Fitting an antibody to a Fusobacterium S26 peptidase

A protein surface that mixes greasy and charged side chains asks two things of a binder at once. Its isoleucines, leucines and prolines are best covered by something nonpolar, while its aspartates, glutamates and lysines need polar partners to replace any water they lose. The site considered here, on a peptidase S26 domain-containing protein from Fusobacterium, spreads such a mixture over a face made mostly of strands.

Target sequence: MKRRDMRKKYVWFLFLILVIGTLQYKSRDYTINITRSLPLGIYHLEEASDIQLGDIVQFQLEKEKMDFLYDREYLPRIADTLLKIVAADSTNSEKIRIQNNSIFPILYIGNHNWGPILPADSKNRVVPQISLEEMKPKEGEYLLLSPVARSFDGRYWGSISKEKILKKATPILIF

Starting antibody Fv: VH: DVQLQESGPSLVKPSQTLSLTCSVTGDSISSRSWSWIRKFPGNRLEYMGYVDSSGKAIYNPSLKSRISITRDTSKNQYYLDLNSVTTEDTATYYCANRYLHYWGQGTLVTVSA VL: DIVLTQSPATLSVTPGNSVSLSCRASQSVIALVHWYQQKSHESPRLLIKAFGIEMSGIPSRFSGSGSGTDFTLSINSVETEDFGMYFCQQNVNFHYTFGGGTKLEIK

The predicted pose of the binder on its target:
């Protein structure tokens, strides 16, 4: 290969790197939800500086819990974050209750039915169980849920610390 | 407690620019997204748009050609400018946070010759 | 644009009775509908946030339900302080729209 031809290849590789870098920079404010626990679509991300009940938040769990999600195929390995709804904080933690008069315990927060607490997933594998106390957020904590009955969420891992929340999400295009 | 207060003229002539200020106390405006809403005679509400924590604004498409929402973080204020007003822009104007938890008391703006 | 149609426009009720206010979307908004109360000479007040989440300090007699296109605000045992306007609102696709409102008045 002639020296001039190598420089053209190098310029094209640098241009490609610049294009990829620009796309990555612009995409940082957006994410795609590919799990069914929330509406599939594109979400806009913003700083998590004022988290309110009903906000959709992007977060990570600790490595052991993230590995559990990947191993169970609850989360695809290309996803490094989760999206869930802030269902409770310290202002409504006392409204969290479990109603035991159905086939499965039903999680309520106030009048809102958040669905069952299931003993096993759709492949009949045992899922973690926690106490009501572990669900009740203290100051600086949130209970993160989805309204989907088989959502693997805070009804199984408990409330999480505010520091684990990365961004707030707003749906901008629902499929 | 977050509190919002609208200020500006109560009367604007057609074809002029309607300019309103929202003064925020109890929080920094750089930490949240802030919106403008208006209520027409007859109780119809319209979300006009918001400015996010980075200063980027998103507008209702019906207003996009004539609306501007800006902020001044040093004064802890954000602003509405609505150009080329007509009598159909007569409404009570509210400032609020983006998620509409906190509302100002509202200010009536009348557009008439 | 997503159009929200509220019905009825006016609902007359005797205190102590229960009521339901309807909000219908022109296309699916999933469960991303919010409910506001506005009493005379007051600013709107957020009652129920998306997914039926009750705001802090809202009386337990208020509840929100529905998904897709059909949404309901229920008030169990209406009290005299509840009379006023009620609005539904959606915020999908950055095009926030409000319903036309339901006036709750004493029968």
């Amino acid at each position: 290969m002639k020296r001039r031809d190598m420089r053209k290849k190098y310029v094209w590789f640098l241009f490609l790197i610049l294009v990829i870098g620009t796309l990555q920079y612009k995409s940082r404010d957006y994410t795609i939800n590919i799990t069914r626990s929330l509406p599939l679509g594109i979400y806009h991300l913003e700083e998590a500086s004022d988290i309110q009940l009903g906000d959709i938040v992007q977060f990570q769990l600790e490595k052991e819990k993230m590995d559990f999600l990947y191993d169970r195929e609850y989360l695809p390995r290309i996803a490094d974050t989760l999206l869930k709804i802030v269902a409770a904080d310290s202002t409504n933690s006392e409204k969290i209750r479990i109603q035991n008069n159905s086939i499965f315990p039903i999680l309520y927060i106030g009048n809102h039915n958040w669905g069952p607490i299931l003993p096993a997933d759709s492949k009949n594998r045992v899922v973690p169980q926690i106490s009501l106390e572990e669900m009740k957020p203290k100051e600086g904590e949130y209970l993160l849920l989805s309204p989907v009955a088989r959502s693997f969420d805070g009804r199984y891992w408990g409330s999480i610390s505010k520091e684990k929340i990365l961004k707030k999400a707003t749906p901008i295009l629902i499929f | 407690d977050v509190q919002l207060q609208e200020s500006g003229p109560s009367l604007v002539k057609p074809s002029q620019t309607l300019s309103l200020t929202c003064s925020v106390t109890g929080d920094s405006i750089s930490s949240r997204s802030w919106s403008w809403i208006r209520k027409f005679p007859g109780n119809r509400l319209e979300y006009m748009g918001y400015v996010d924590s980075s200063g980027k604004a998103i507008y209702n498409p019906s207003l996009k050609s004539r609306i501007s929402i800006t902020r001044d973080t040093s004064k802890n204020q954000y602003y509405l400018d609505l150009n080329s007003v007509t009598t159909e822009d007569t409404a009570t104007y509210y400032c609020a946070n983006r998620y509409l938890h906190y509302w100002g008391q509202g200010t009536l703006v009348t557009v008439s010759a | 644009d997503i159009v929200l149609t509220q019905s009825p426009a006016t609902l007359s009720v005797t205190p102590g009775n229960s009521v339901s206010l309807s909000c219908r979307a022109s296309q699916s908004v999933i469960a991303l509908v919010h409910w506001y109360q506005q009493k005379s000479h007051e600013s709107p007040r957020l009652l129920i946030k998306a997914f039926g989440i009750e705001m802090s300090g809202i009386p337990s007699r208020f509840s929100g339900s529905g998904s897709g296109t059909d949404f309901t605000l229920s008030i169990n045992s209406v009290e005299t302080e509840d009379f006023g306007m009620y609005f539904c609102q959606q915020n999908v696709n950055f095009h926030y729209t409000f319903g036309g409102g339901t006036k709750l008045e004493i029968k």

Every structure and change in binding described below was predicted by computation, and none was measured. Antibody residues carry HC or LC for the heavy or light chain, unprefixed residues belong to the target, and numbering runs sequentially along each chain.

At the start, the heavy chain did largely polar work, with salt bridges from HC R32 to D50 and from HC R98 to E46. The light chain supplied the nonpolar packing, including LC F51 against I56, I85 and P147, and LC F94 against H44, T170 and I172. Each variant was built from and compared with the best design so far, called the reference.

The first variant combined HC Y99F, LC F51Y and LC F94G, and was predicted to be tolerated. Without its hydroxyl, HC F99 lost a hydrogen bond to E46 and leaned on K168. LC Y51 kept I85, P147 and a backbone hydrogen bond to H112 but let go of I56, while LC G94 made no lasting contact. These losses were either cheap or offset, and the starting design remained the reference.

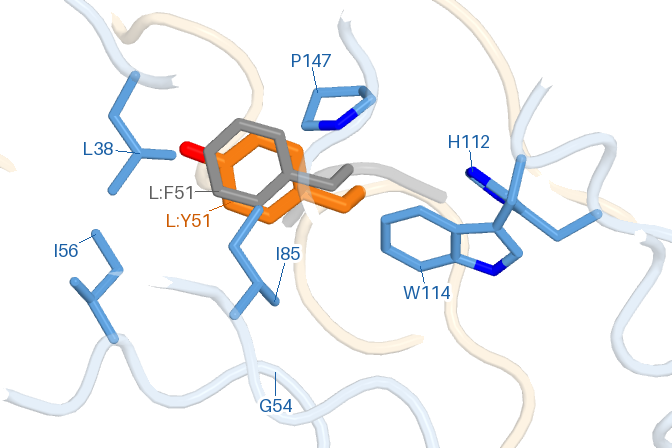
LC F51Y, with the old side chain in gray, the new one in orange, and target residues including I56, I85, H112 and P147 in blue. Each close-up shows one of several predicted models, with close polar atoms joined by dashes; only those that persist from model to model count as bonds in the text.

HC S31T, HC S33K and LC F51L together were predicted to diminish binding sharply. Beforehand, the HC S31 backbone had hydrogen-bonded to S49, HC S33 had grazed E46, and LC F51 had covered its nonpolar patch. The variant could not be placed reliably on the target, leaving the cause open.

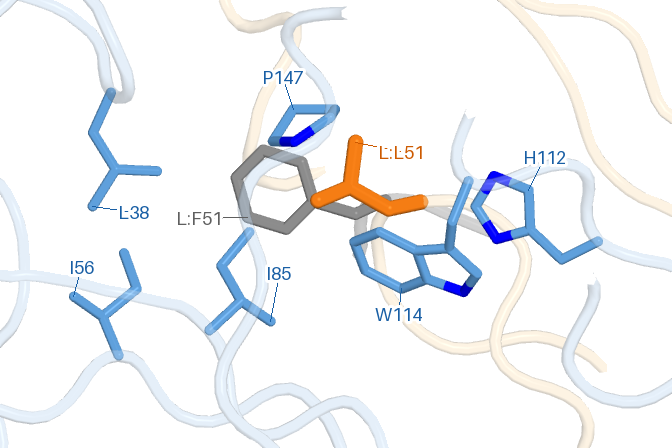
LC F51L among target I56, I85, H112, W114 and P147.

With HC R32K and LC V92L, the modelled interface improved. In CDR-L3, valine had only brushed P171 and I174, whereas the longer leucine packed against both. HC K32 stayed against D50 without the salt bridge. The antibody also shifted, pairing HC K56 with D29 and separating LC K49 from D55. Better nonpolar coverage is a plausible explanation, though neither mutation was tested alone. Both were carried into the new reference.

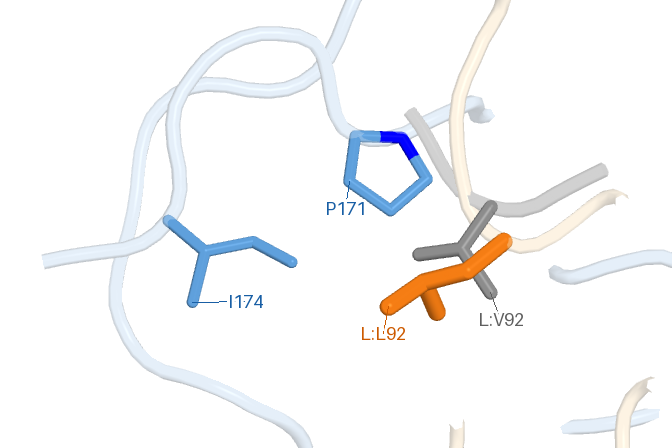
LC V92L beside target P171 and I174, with the old binder overlaid on the new pose.

Next came HC K32R, HC Y99G and LC I30L, and the modelled interface deteriorated. Arginine recovered the D50 salt bridge but sat near the like charge of K168. HC Y99 had by now settled against Q52 and D55, hydrogen-bonding to D55, K168 and the D50 backbone, and glycine kept none of this. LC L30 lost P147, and the pose moved, so several changes could share the blame.

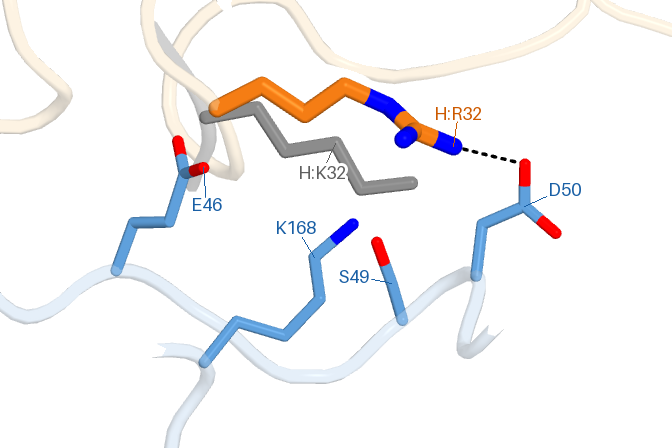
HC K32R near target E46, S49, D50 and K168, with the old binder overlaid on the new pose.

LC F94D alone was predicted to be damaging. Phenylalanine had covered T170 and I172; aspartate touched only I172, and the antibody moved, breaking its salt bridges to D29 and E46. Since glycine had been tolerated here in an earlier combination, putting a charge beside a nonpolar residue may have mattered more than losing the ring.

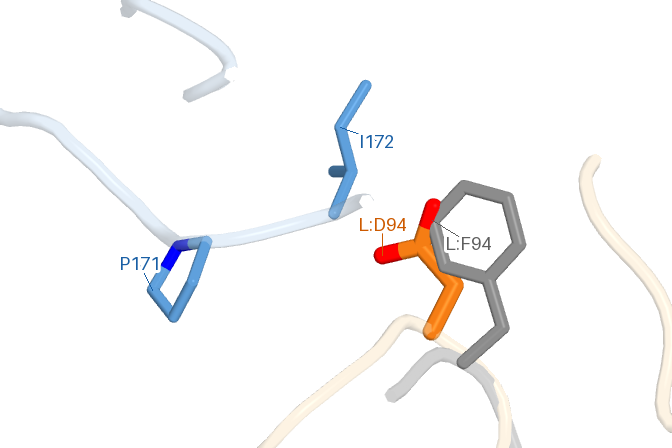
LC F94D beside target P171 and I172, with the old binder overlaid on the new pose.

Pairing HC K32R with LC L92N was predicted to diminish binding. Arginine again bridged to D50 while approaching K168. In a shifted pose, LC N92 stayed against I174 and hydrogen-bonded to its backbone, but lost P171. A polar amide may be a poor substitute for leucine there, although the pair does not isolate that effect.

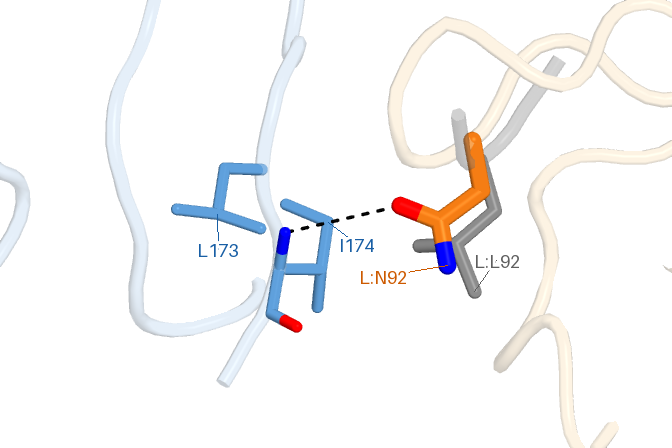
LC L92N near target L173 and I174, with the old binder overlaid on the new pose.

When LC I30L was made by itself, the modelled interface deteriorated. Isoleucine in CDR-L1 had spanned P39 and P147, but leucine reached only P39. The two side chains have the same size, which suggests that the position of the branch determined the fit.

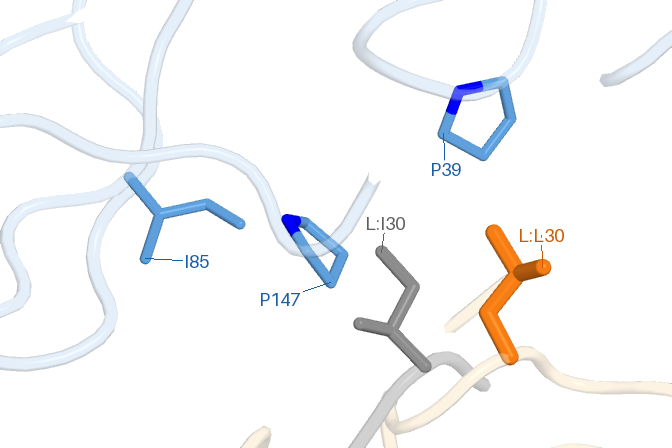
LC I30L with target P39, I85 and P147.

LC F51M, in CDR-L2, was predicted to be severely damaging. Methionine retained I85, H112 and W114, and even added P147 and a backbone hydrogen bond to H112, so the contacts do not explain the result. Possibly a rigid, flat ring suits this partly aromatic patch better than a flexible chain.

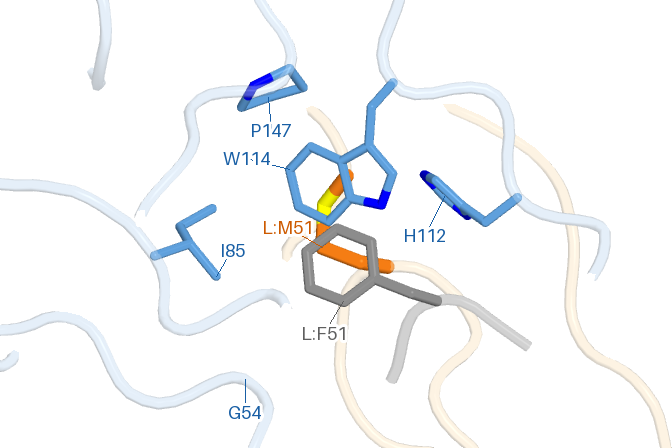
LC F51M among target I85, H112, W114 and P147.

The variant carrying HC R98Y and LC Q27M was predicted to diminish binding. In CDR-H3, tyrosine preserved the hydrogen bond to T170 and removed a positive charge near K168, but gave up the E46 salt bridge. Neither LC Q27 nor LC M27 engaged the target consistently, making the lost charge pair the likelier cause.

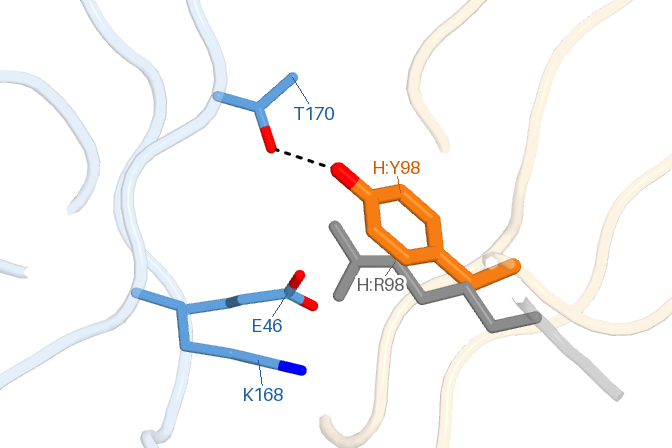
HC R98Y beside target E46, K168 and T170.

After LC A31V and LC L92K, the modelled interface deteriorated. Valine lost alanine's faint contact with H112, and lysine held I174 but not P171. The pose changed too, pulling HC K56 out of its salt bridge with D29. Lysine's charged tip probably had little to gain on this nonpolar stretch.

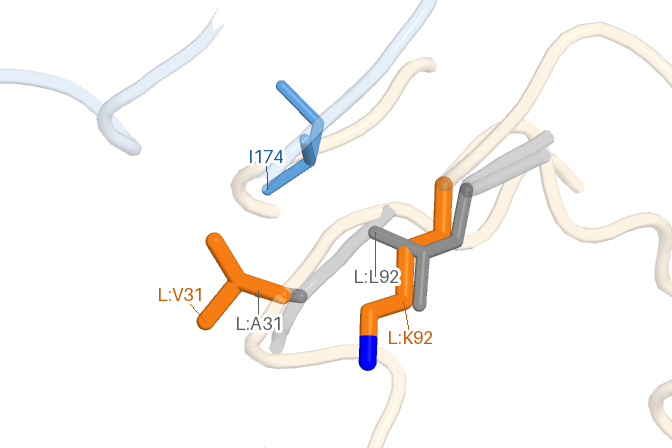
LC L92K and LC A31V with target I174, the old binder overlaid on the new pose.

The combination of HC S31N, HC Y99F and HC H101I was predicted to be highly damaging. HC S31 had only skimmed S49 and D50, but HC Y99 had made several hydrogen bonds and HC H101 had rested on Q52. Stripping polar groups from CDR-H3 may have hurt, though no dependable pose emerged to support that reading.

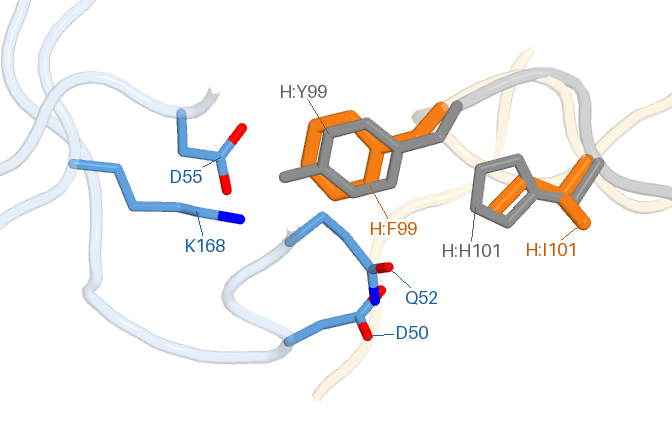
HC Y99F and HC H101I near target D50, Q52, D55 and K168, with the variant overlaid on the earlier design's pose.

Two arginines, LC I53R and LC L92R, were predicted to diminish binding. LC R53 still lay against target L53 but brought its charge close to K95. LC R92 left P171 and I174 for P39. Both repulsion and lost packing could have contributed.

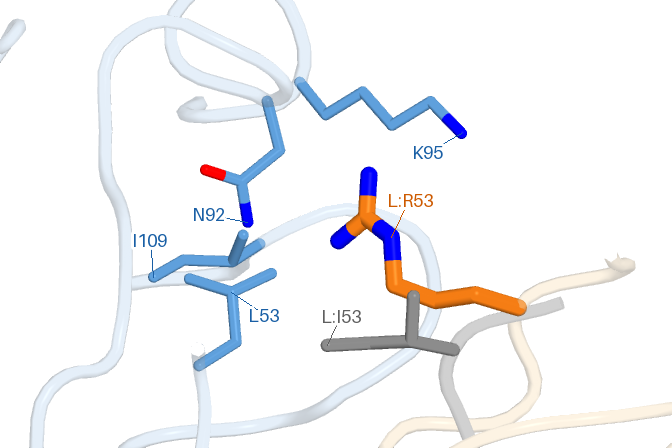
LC I53R near target L53, K95 and I109.

HC S33H, LC Q27I and LC L92D followed, and were predicted to diminish binding greatly. Of the residues replaced, only LC L92 had held steady contacts, with P171 and I174. A carboxylate would be costly to bury there, but that remains conjecture because the variant's placement was too uncertain to interpret.

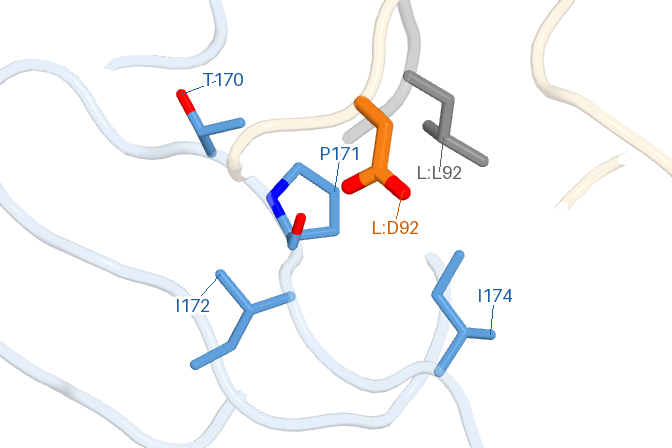
LC L92D near target T170, P171, I172 and I174, with the variant overlaid on the earlier design's pose.

The single mutation LC L32F was predicted to boost binding strongly. Leucine had rested on G54, whereas phenylalanine reached I56 and I85, and LC N93 gained contact with I174. The broad ring probably buried more nonpolar surface on two isoleucines than leucine could on a glycine. This variant became the reference.

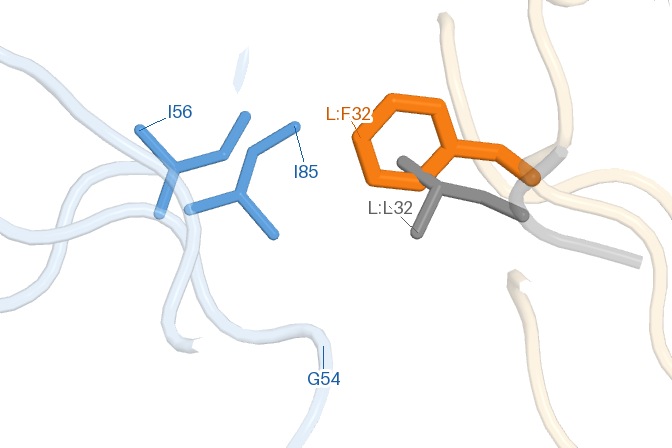
LC L32F with target G54, I56 and I85.

HC K56R, in CDR-H2, left predicted binding essentially unchanged. Arginine kept the packing and salt bridge with D29 and added a hydrogen bond to the L45 backbone. Either positive side chain apparently served, and the reference kept its lysine.

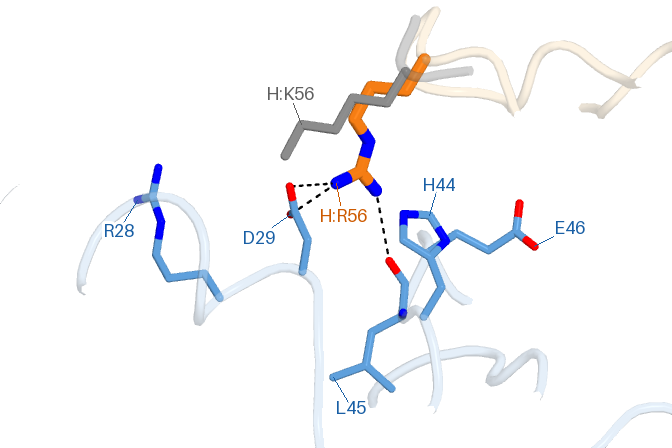
HC K56R near target D29, H44, L45 and E46.

HC K32R, HC R98K and LC N93L together were predicted to be advantageous. HC R32 restored the D50 salt bridge. HC R98 had by this point retained only its hydrogen bond to T170, and lysine exchanged that for a salt bridge to E46. Where LC N93 had touched only I174, leucine lay along P171, I172, L173 and I174. These gains seemingly outweighed the loss of contacts from HC Y99 to the D50 backbone and from LC F94 to I172, though no single mutation can take the credit. All three were kept.

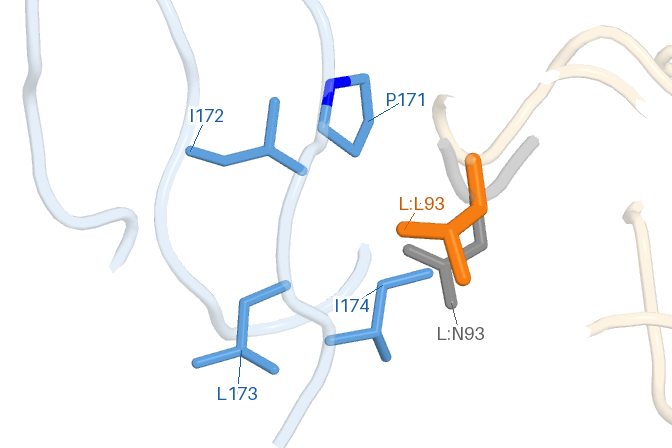
LC N93L along target P171, I172, L173 and I174.

That variant was the best overall, predicted to bind far better than the start, with a confidently modelled interface. Because HC R32 had returned, its net mutations were HC R98K, LC L32F, LC V92L and LC N93L.

Final antibody Fv: VH: DVQLQESGPSLVKPSQTLSLTCSVTGDSISSRSWSWIRKFPGNRLEYMGYVDSSGKAIYNPSLKSRISITRDTSKNQYYLDLNSVTTEDTATYYCANKYLHYWGQGTLVTVSA VL: DIVLTQSPATLSVTPGNSVSLSCRASQSVIAFVHWYQQKSHESPRLLIKAFGIEMSGIPSRFSGSGSGTDFTLSINSVETEDFGMYFCQQNLLFHYTFGGGTKLEIK

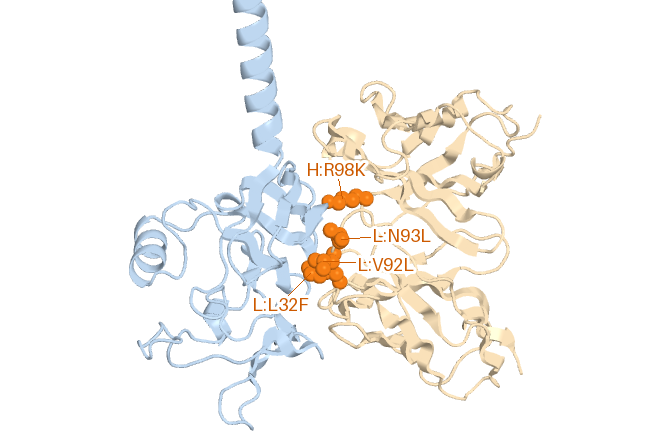
The whole final complex, with the target in pale blue, the binder in pale orange, and side chains that differ from the start as orange spheres.

Against this target, the predictions favor a light chain with well-fitted nonpolar side chains. Aromatic rings at LC 32 and LC 51 cover the patch around I56, I85, H112 and W114, with LC L32F giving the clearest individual gain. Isoleucine at LC 30 spans P39 and P147, and leucines at LC 92 and LC 93 cover the strand from P171 to I174, although both arrived alongside other mutations.

From the heavy chain, the predictions favor positive charges at HC 32, HC 56 and HC 98, facing D50, D29 and E46 respectively, and a tyrosine at HC 99 that can hydrogen-bond to D55 and K168. They argue against polar or charged residues at LC 92, aspartate at LC 94, and added positive charge near K95. Even conservative swaps call for care, since leucine at LC 30 and methionine at LC 51 each diminished predicted binding while remaining nonpolar.